# Reshaping a minibinder for the GIY-YIG domain of UvrC

The surface this binder covers combines tyrosine-bearing strands, neighbouring loops and a helical stretch where charged and nonpolar side chains mingle. It belongs to the GIY-YIG domain of UvrABC system protein C from Porphyromonas gingivalis.

Target sequence: EKPGCYQYFDEDGKVIYVGKAKNLRRRVSSYFYKEHADRKTRILVRQIRSIKYIVVDSEGDALLLENSLIKEYQPRYNV

Starting 72-residue binder: SNEKEIRGIYGMILSILDGAISEFLSLRKEGVSPEEAAERFVKREKERGLVISEELREFILNILKQVEEQLQ

The predicted pose of the binder on its target:
Amino acid sequence: EKPGCYQYFDEDGKVIYVGKAKNLRRRVSSYFYKEHADRKTRILVRQIRSIKYIVVDSEGDALLLENSLIKEYQPRYNV
Amino acid sequence: SNEKEIRGIYGMILSILDGAISEFLSLRKEGVSPEEAAERFVKREKERGLVISEELREFILNILKQVEEQLQ
Repeated sequence: EKPGCYQYFDEDGKVIYVGKAKNLRRRVSSYFYKEHADRKTRILVRQIRSIKYIVVDSEGDALLLENSLIKEYQPRYNV
Repeated sequence: SNEKEIRGIYGMILSILDGAISEFLSLRKEGVSPEEAAERFVKREKERGLVISEELREFILNILKQVEEQLQ
């Protein structure tokens, strides 16, 4: 499979996140935030309606596309 | 503030999804289905200490199915 990047869309067709596949390397759980994580999962599940996967020719192109889409759409869930 | 904390938690969840997609794309080359890939990812990450609720597990599966649909 060629590298790519993807977008999540809400029910109105708004881009709410742009991402790329990457290995999960950090432990992401925290005891103090467990209840909040469950609640945030429910919110994301309801907001993400569809995904679009965009194939590109190289990992470098995927990174450039990701950056360009983030700048263009300023997605709510990208930092 | 609470807003920074909330955005951090969303980032964690989205990183989990990024990782699940990464694993599925690799396993897909070997003919592994979205269902099996999600199961393997969730099992492994739970063994590593990640807290994954049933809702998140189902969401991971849903996302992998959508990725598969777009790559067929």

Every structure and outcome here comes from computation, with nothing measured at the bench. Mutations are always in the binder, and each candidate is built on and compared with the reference, the best design so far.

## Phe59→Thr

Does Phe59→Thr damage binding to the target?

Result: It doesn't; predicted binding is stable, and the reference stays. Threonine, in the binder's third helix, meets target Val45 and Ile48 just as phenylalanine does. The pose shifts, trading some contacts elsewhere for others, so a ring seems dispensable here.

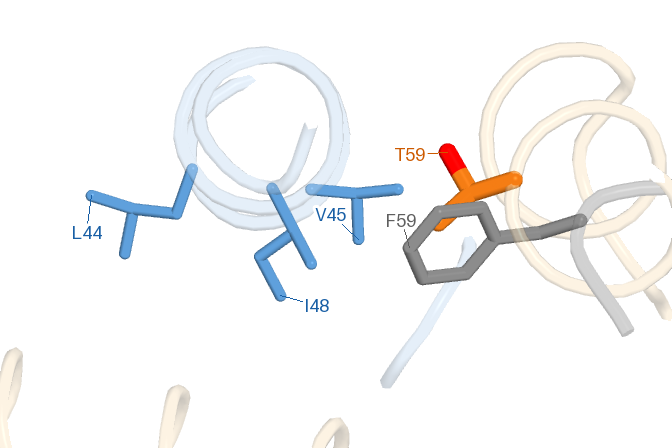
Phe59→Thr beside target Leu44, Val45 and Ile48, with the old side chain gray, the new one orange and target residues blue. Only one of the repeated predictions is pictured each time, with dashes for its possible hydrogen bonds; the discussion ignores those that don't recur across predictions.

## Arg48→Glu

Would Arg48→Glu be a step backward for this binder?

Result: Yes, predicted binding worsens, and the mutation is dropped. Arg48, in the second helix, has no lasting target contact in the reference, yet reversing its charge leaves no reliable pose. The contacts do not explain why.

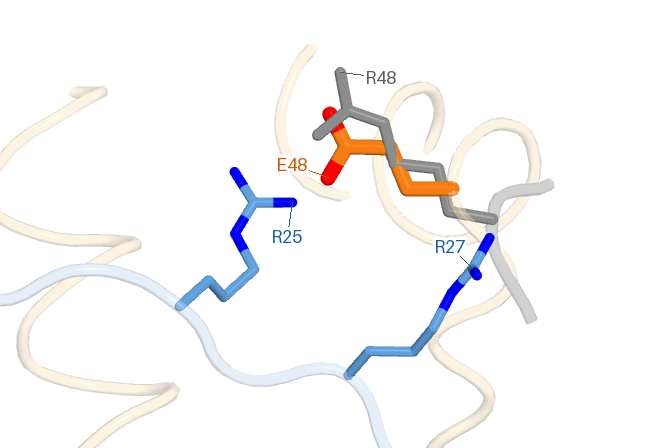
Arg48→Glu with target Arg25 and Arg27.

## Glu5→Ile

Does Glu5→Ile tend to improve or spoil binding?

Result: It tends to spoil it in the prediction, so Glu5 stays. This loop residue near the binder's N-terminus has no regular partner on the target, and the isoleucine variant cannot be placed confidently. Again the contacts offer no reason.

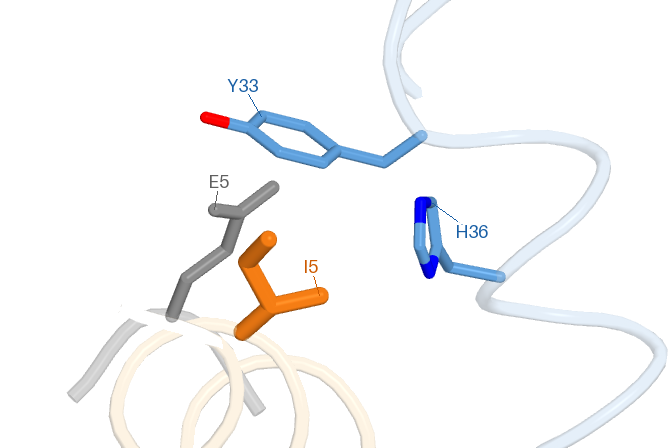
Glu5→Ile, laid onto the earlier design's pose, with target Tyr33 and His36.

## Tyr10→Arg

Does the Tyr10→Arg variant show enhanced affinity over the reference?

Result: No, predicted affinity is greatly diminished. Tyr10, in the first helix, lies against target Lys40, Ile43, Leu44 and Tyr77. With arginine there is no dependable pose, plausibly because its positive charge is unwelcome beside that lysine. The reference stands.

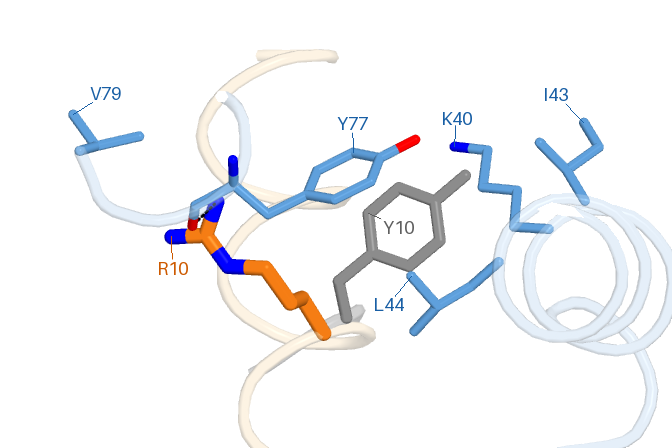
Tyr10→Arg with target Lys40, Ile43, Leu44 and Tyr77.

## Asp18→Leu + Ile63→Leu

Does Asp18→Leu + Ile63→Leu harm binding?

Result: It does; predicted binding suffers badly, the pose is uncertain, and both are discarded. Asp18, in the first helix, hydrogen-bonds to target Tyr6 and Tyr17, which a leucine side chain cannot do. Ile63, in the third, rests on target Tyr8 and Ile51, where a different branching pattern may fit poorly. Either could be responsible.

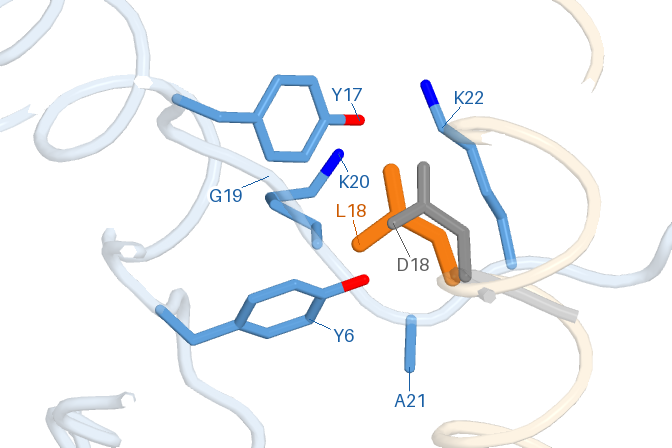
Asp18→Leu, laid onto the earlier design's pose, with target Tyr6 and Tyr17.

## Val51→Asn + Ser53→Glu

Would Val51→Asn + Ser53→Glu set the binder back?

Result: No, it is a predicted step forward and becomes the reference. Loop residue Val51 has no stable contact, whereas Asn51 makes a backbone hydrogen bond to target Asp38. Ser53, in the third helix, only grazes target Asp38 and Thr41, and Glu53 holds no contact.

The pose shifts: binder Leu50 leaves target Val28 for Ala37 and Thr41, and binder Ile52 reaches Asp38. A better-seated loop may explain the gain, though neither mutation can be credited alone.

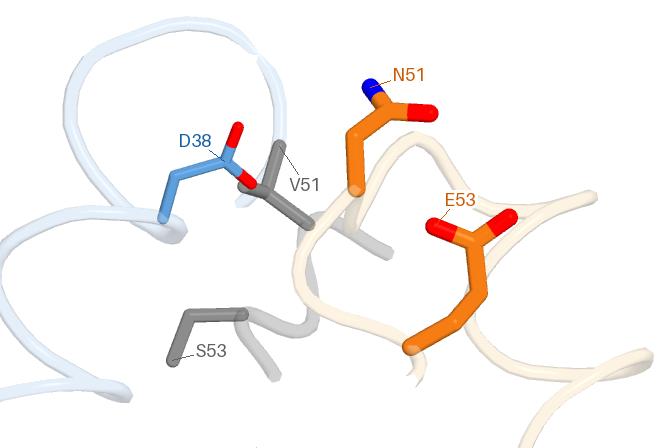
Val51→Asn + Ser53→Glu with target Asp38, the old binder laid onto the new pose.

## Ile13→Trp + Leu14→Ile

Is Ile13→Trp + Leu14→Ile likely to help or hurt binding?

Result: It is predicted to hurt severely, and the reference stays. In the first helix, Ile13 contacts target Phe32, Lys40, Thr41 and Leu44, while Leu14 contacts target Tyr8, Tyr17, Leu44 and Tyr77. The variant has no trustworthy pose. Such surrounded positions probably demand a close fit, which tryptophan's bulk or isoleucine's branching could upset.

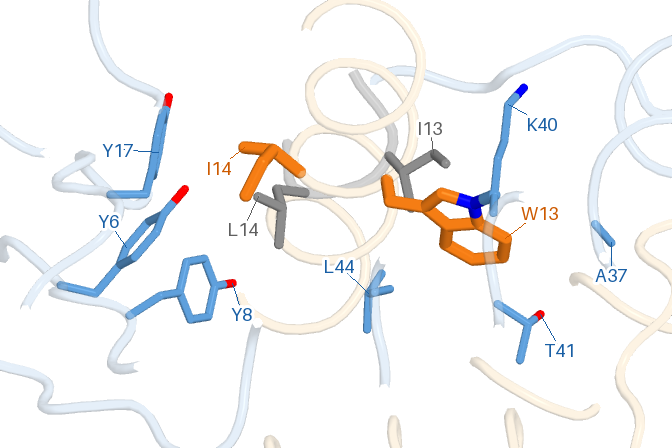
Ile13→Trp + Leu14→Ile with target Tyr8, Tyr17, Lys40, Thr41 and Leu44.

## Ile21→Phe

Does Ile21→Phe raise affinity above the reference?

Result: No, modelled affinity falls steeply, so isoleucine stays. Ile21, in the first helix, leans on target Tyr6. Phenylalanine might seem a natural partner for a tyrosine, but no convincing pose emerges. Perhaps the rigid ring lacks room.

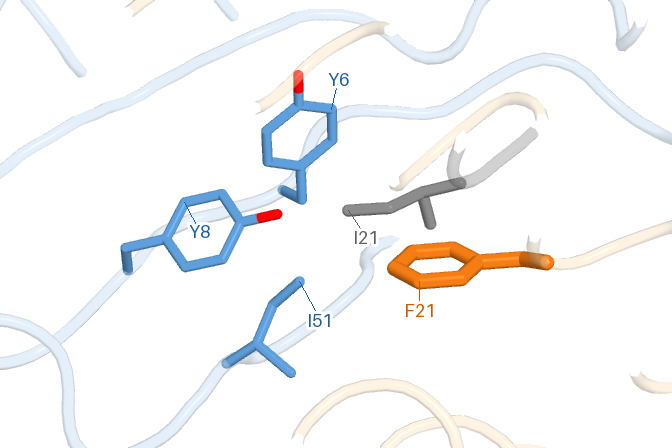
Ile21→Phe with target Tyr6, Tyr8 and Ile51.

## Ile9→Lys

Does Ile9→Lys weaken binding?

Result: It does; predicted binding suffers heavily, and the mutation is dropped. Ile9, in the first helix, touches target Phe32 and Lys40. Lysine keeps only the Lys40 contact and brings two positive charges together, so repulsion is a likely contributor. Binder Leu50 and Ile52 also lose their hold on target Ala37, Thr41 and Asp38.

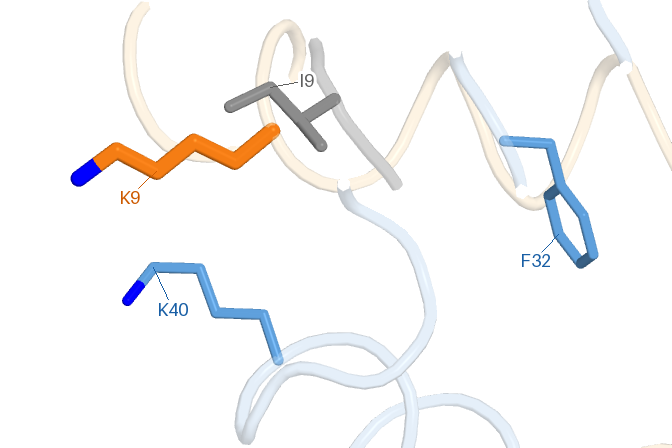
Ile9→Lys with target Phe32 and Lys40.

## Ile13→Ser

Would Ile13→Ser be a step backward?

Result: Yes, predicted binding worsens sharply, no pose is reliable, and Ile13 stays. Small, polar serine presumably cannot fill the space among target Phe32, Lys40, Thr41 and Leu44. With this mutation made alone, we can attribute the loss to position 13.

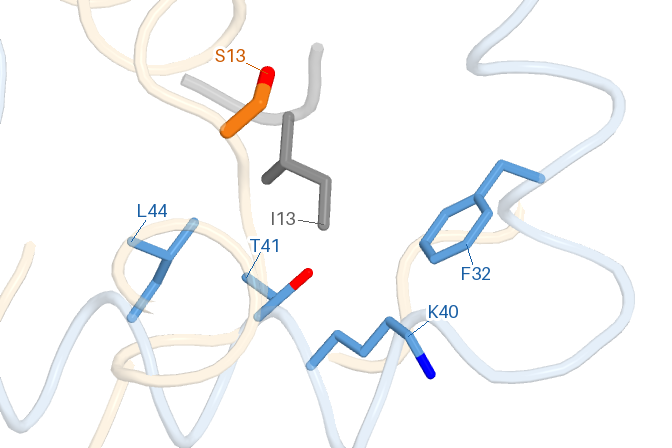
Ile13→Ser, laid onto the earlier design's pose, with target Phe32, Lys40, Thr41 and Leu44.

## Val67→Ile

Does Val67→Ile tend to strengthen or spoil binding?

Result: It tends to strengthen it in the prediction, and this candidate becomes the reference. Both side chains reach from the third helix to target Ile51 and Tyr53, so the extra carbon may simply fill that space better. Elsewhere, binder Ile6 gains a contact with target Tyr77, while binder Arg7 loses a hydrogen bond to the backbone of target Arg76.

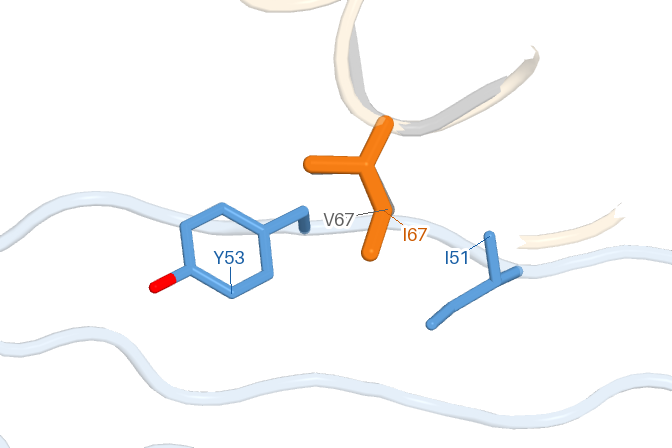
Val67→Ile with target Ile51 and Tyr53.

## Asp18→Asn + Phe59→Thr

Does Asp18→Asn + Phe59→Thr enhance affinity?

Result: No, predicted affinity is diminished, and neither is kept. Asp18 hydrogen-bonds to target Tyr6, Tyr17 and Asn23; in a shifted pose, Asn18 bonds to Tyr6 and Tyr8 and touches Leu24. Phe59 covers target Tyr8, Val45 and Ile48, but Thr59 retains only Val45. Threonine's earlier neutrality casts suspicion on Asn18, although that comparison used a different reference.

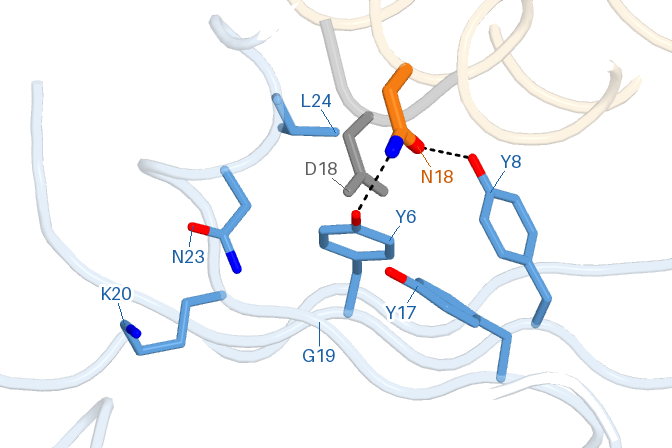
Asp18→Asn with target Tyr6, Tyr8, Tyr17, Asn23 and Leu24.

## Tyr10→Glu

Does Tyr10→Glu damage binding?

Result: It doesn't; predicted binding improves, giving a new reference. Glutamate gives up tyrosine's contact with target Leu44, keeps Lys40 and Tyr77, and adds a salt bridge to Lys40. Set beside the arginine result, this suggests that charge matters more here than a ring. Among other changes, binder Glu45 now meets target Tyr31.

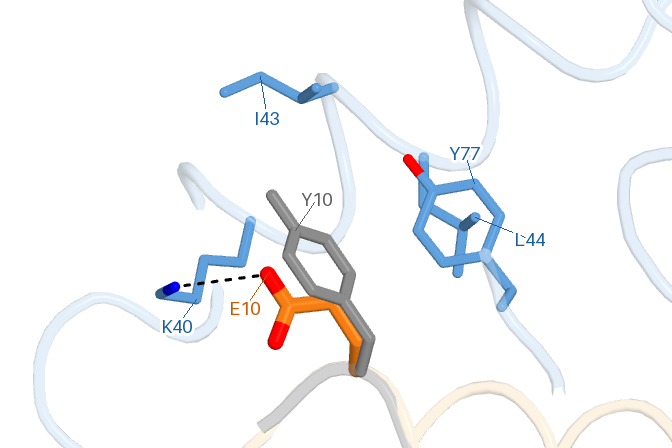
Tyr10→Glu with target Lys40, Ile43, Leu44 and Tyr77.

## Glu45→Tyr + Asn51→Tyr

Would Glu45→Tyr + Asn51→Tyr lose ground?

Result: Yes, predicted binding is much worse, and the reference holds. Glu45, in the second helix, hydrogen-bonds to target Tyr31, whereas Tyr45 lies against Leu24. Tyr51 exchanges the backbone hydrogen bond to target Asp38 for contact with Tyr33. The pose moves, and binder Met12 and Ile16 also leave Tyr31. The new packing apparently cannot repay these losses, though the two mutations' effects remain entangled.

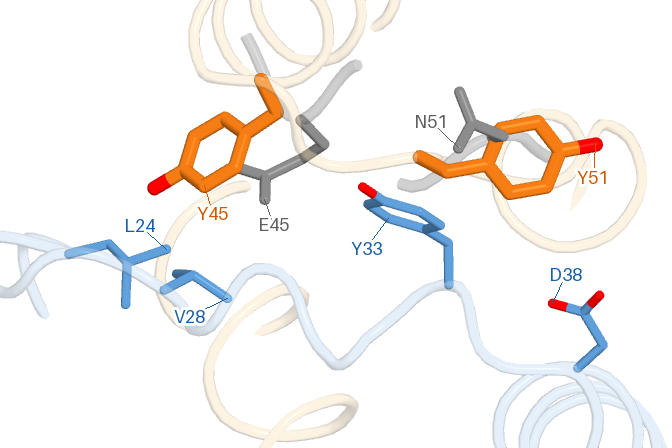
Glu45→Tyr + Asn51→Tyr with target Leu24, Tyr33 and Asp38, the old binder laid onto the new pose.

## Ile9→Met + Glu45→Asp

Does Ile9→Met + Glu45→Asp tend to improve or spoil binding?

Result: It is predicted to spoil it badly, so both are set aside. Ile9 now sits against target His36, Ala37 and Lys40, while methionine merely brushes Glu35. Asp45, one carbon shorter than glutamate, no longer holds target Tyr31, and binder Ile16 and Arg48 lose that tyrosine too. Both swaps look conservative, yet either could cause the decline.

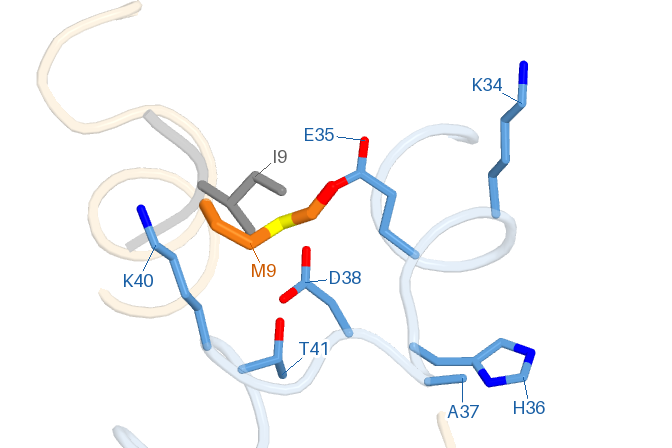
Ile9→Met with target Glu35, His36, Ala37 and Lys40.

## Asn51→Pro

Does the Asn51→Pro variant bind more tightly than the reference?

Result: No, its expected affinity is lower, and Asn51 stays. Proline still touches target Asp38, but the backbone hydrogen bond disappears, probably because proline has no amide hydrogen to donate. Binder Ile16, Ile21 and Ser22 also lose contacts.

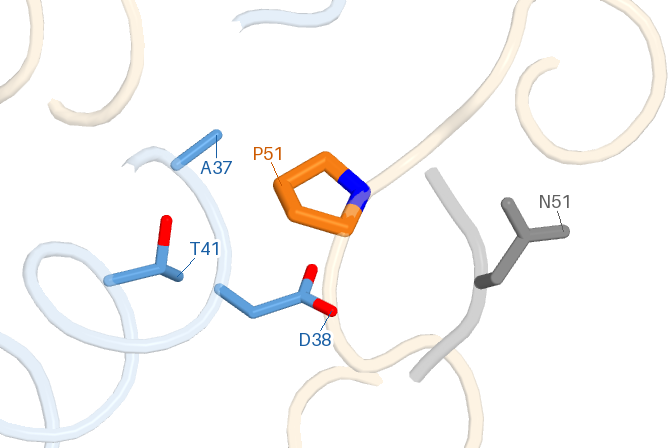
Asn51→Pro with target Ala37, Asp38 and Thr41, the old binder laid onto the new pose.

## What does this target want?

The best design carries Tyr10→Glu + Val51→Asn + Ser53→Glu + Val67→Ile. Its modelled interface is confident, and it is predicted to bind far better than the starting design.

Final binder: SNEKEIRGIEGMILSILDGAISEFLSLRKEGVSPEEAAERFVKREKERGLNIEEELREFILNILKQIEEQLQ

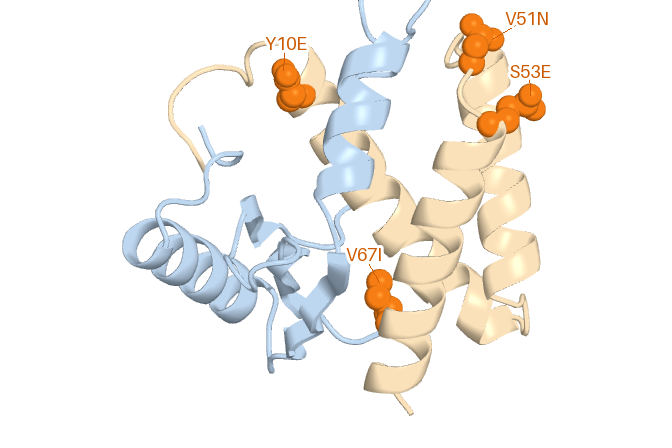
The whole final complex, with the target pale blue, the binder pale orange and side chains that differ from the start as orange spheres.

Along the binder's first helix, the predictions favor medium-sized aliphatic side chains: Ile9 and Ile13 against the target helix bearing Lys40, and Leu14 and Ile21 against the target's tyrosines. They favor glutamate at position 10, paired with target Lys40, and isoleucine at 67, against target Ile51. Position 59 appears more forgiving, at least in the starting design.

They also favor keeping three hydrogen-bonding arrangements, on evidence largely from paired mutations: binder Asp18 with target Tyr6 and Tyr17, binder Glu45 with target Tyr31, and the backbone bond between binder Asn51 and target Asp38.

What they disfavor is positive charge at binder positions 9 and 10, serine at 13, phenylalanine at 21 and proline at 51. Binder Glu5 and Arg48 also seem worth keeping, since replacing either lowers predicted binding even without a steady contact to lose.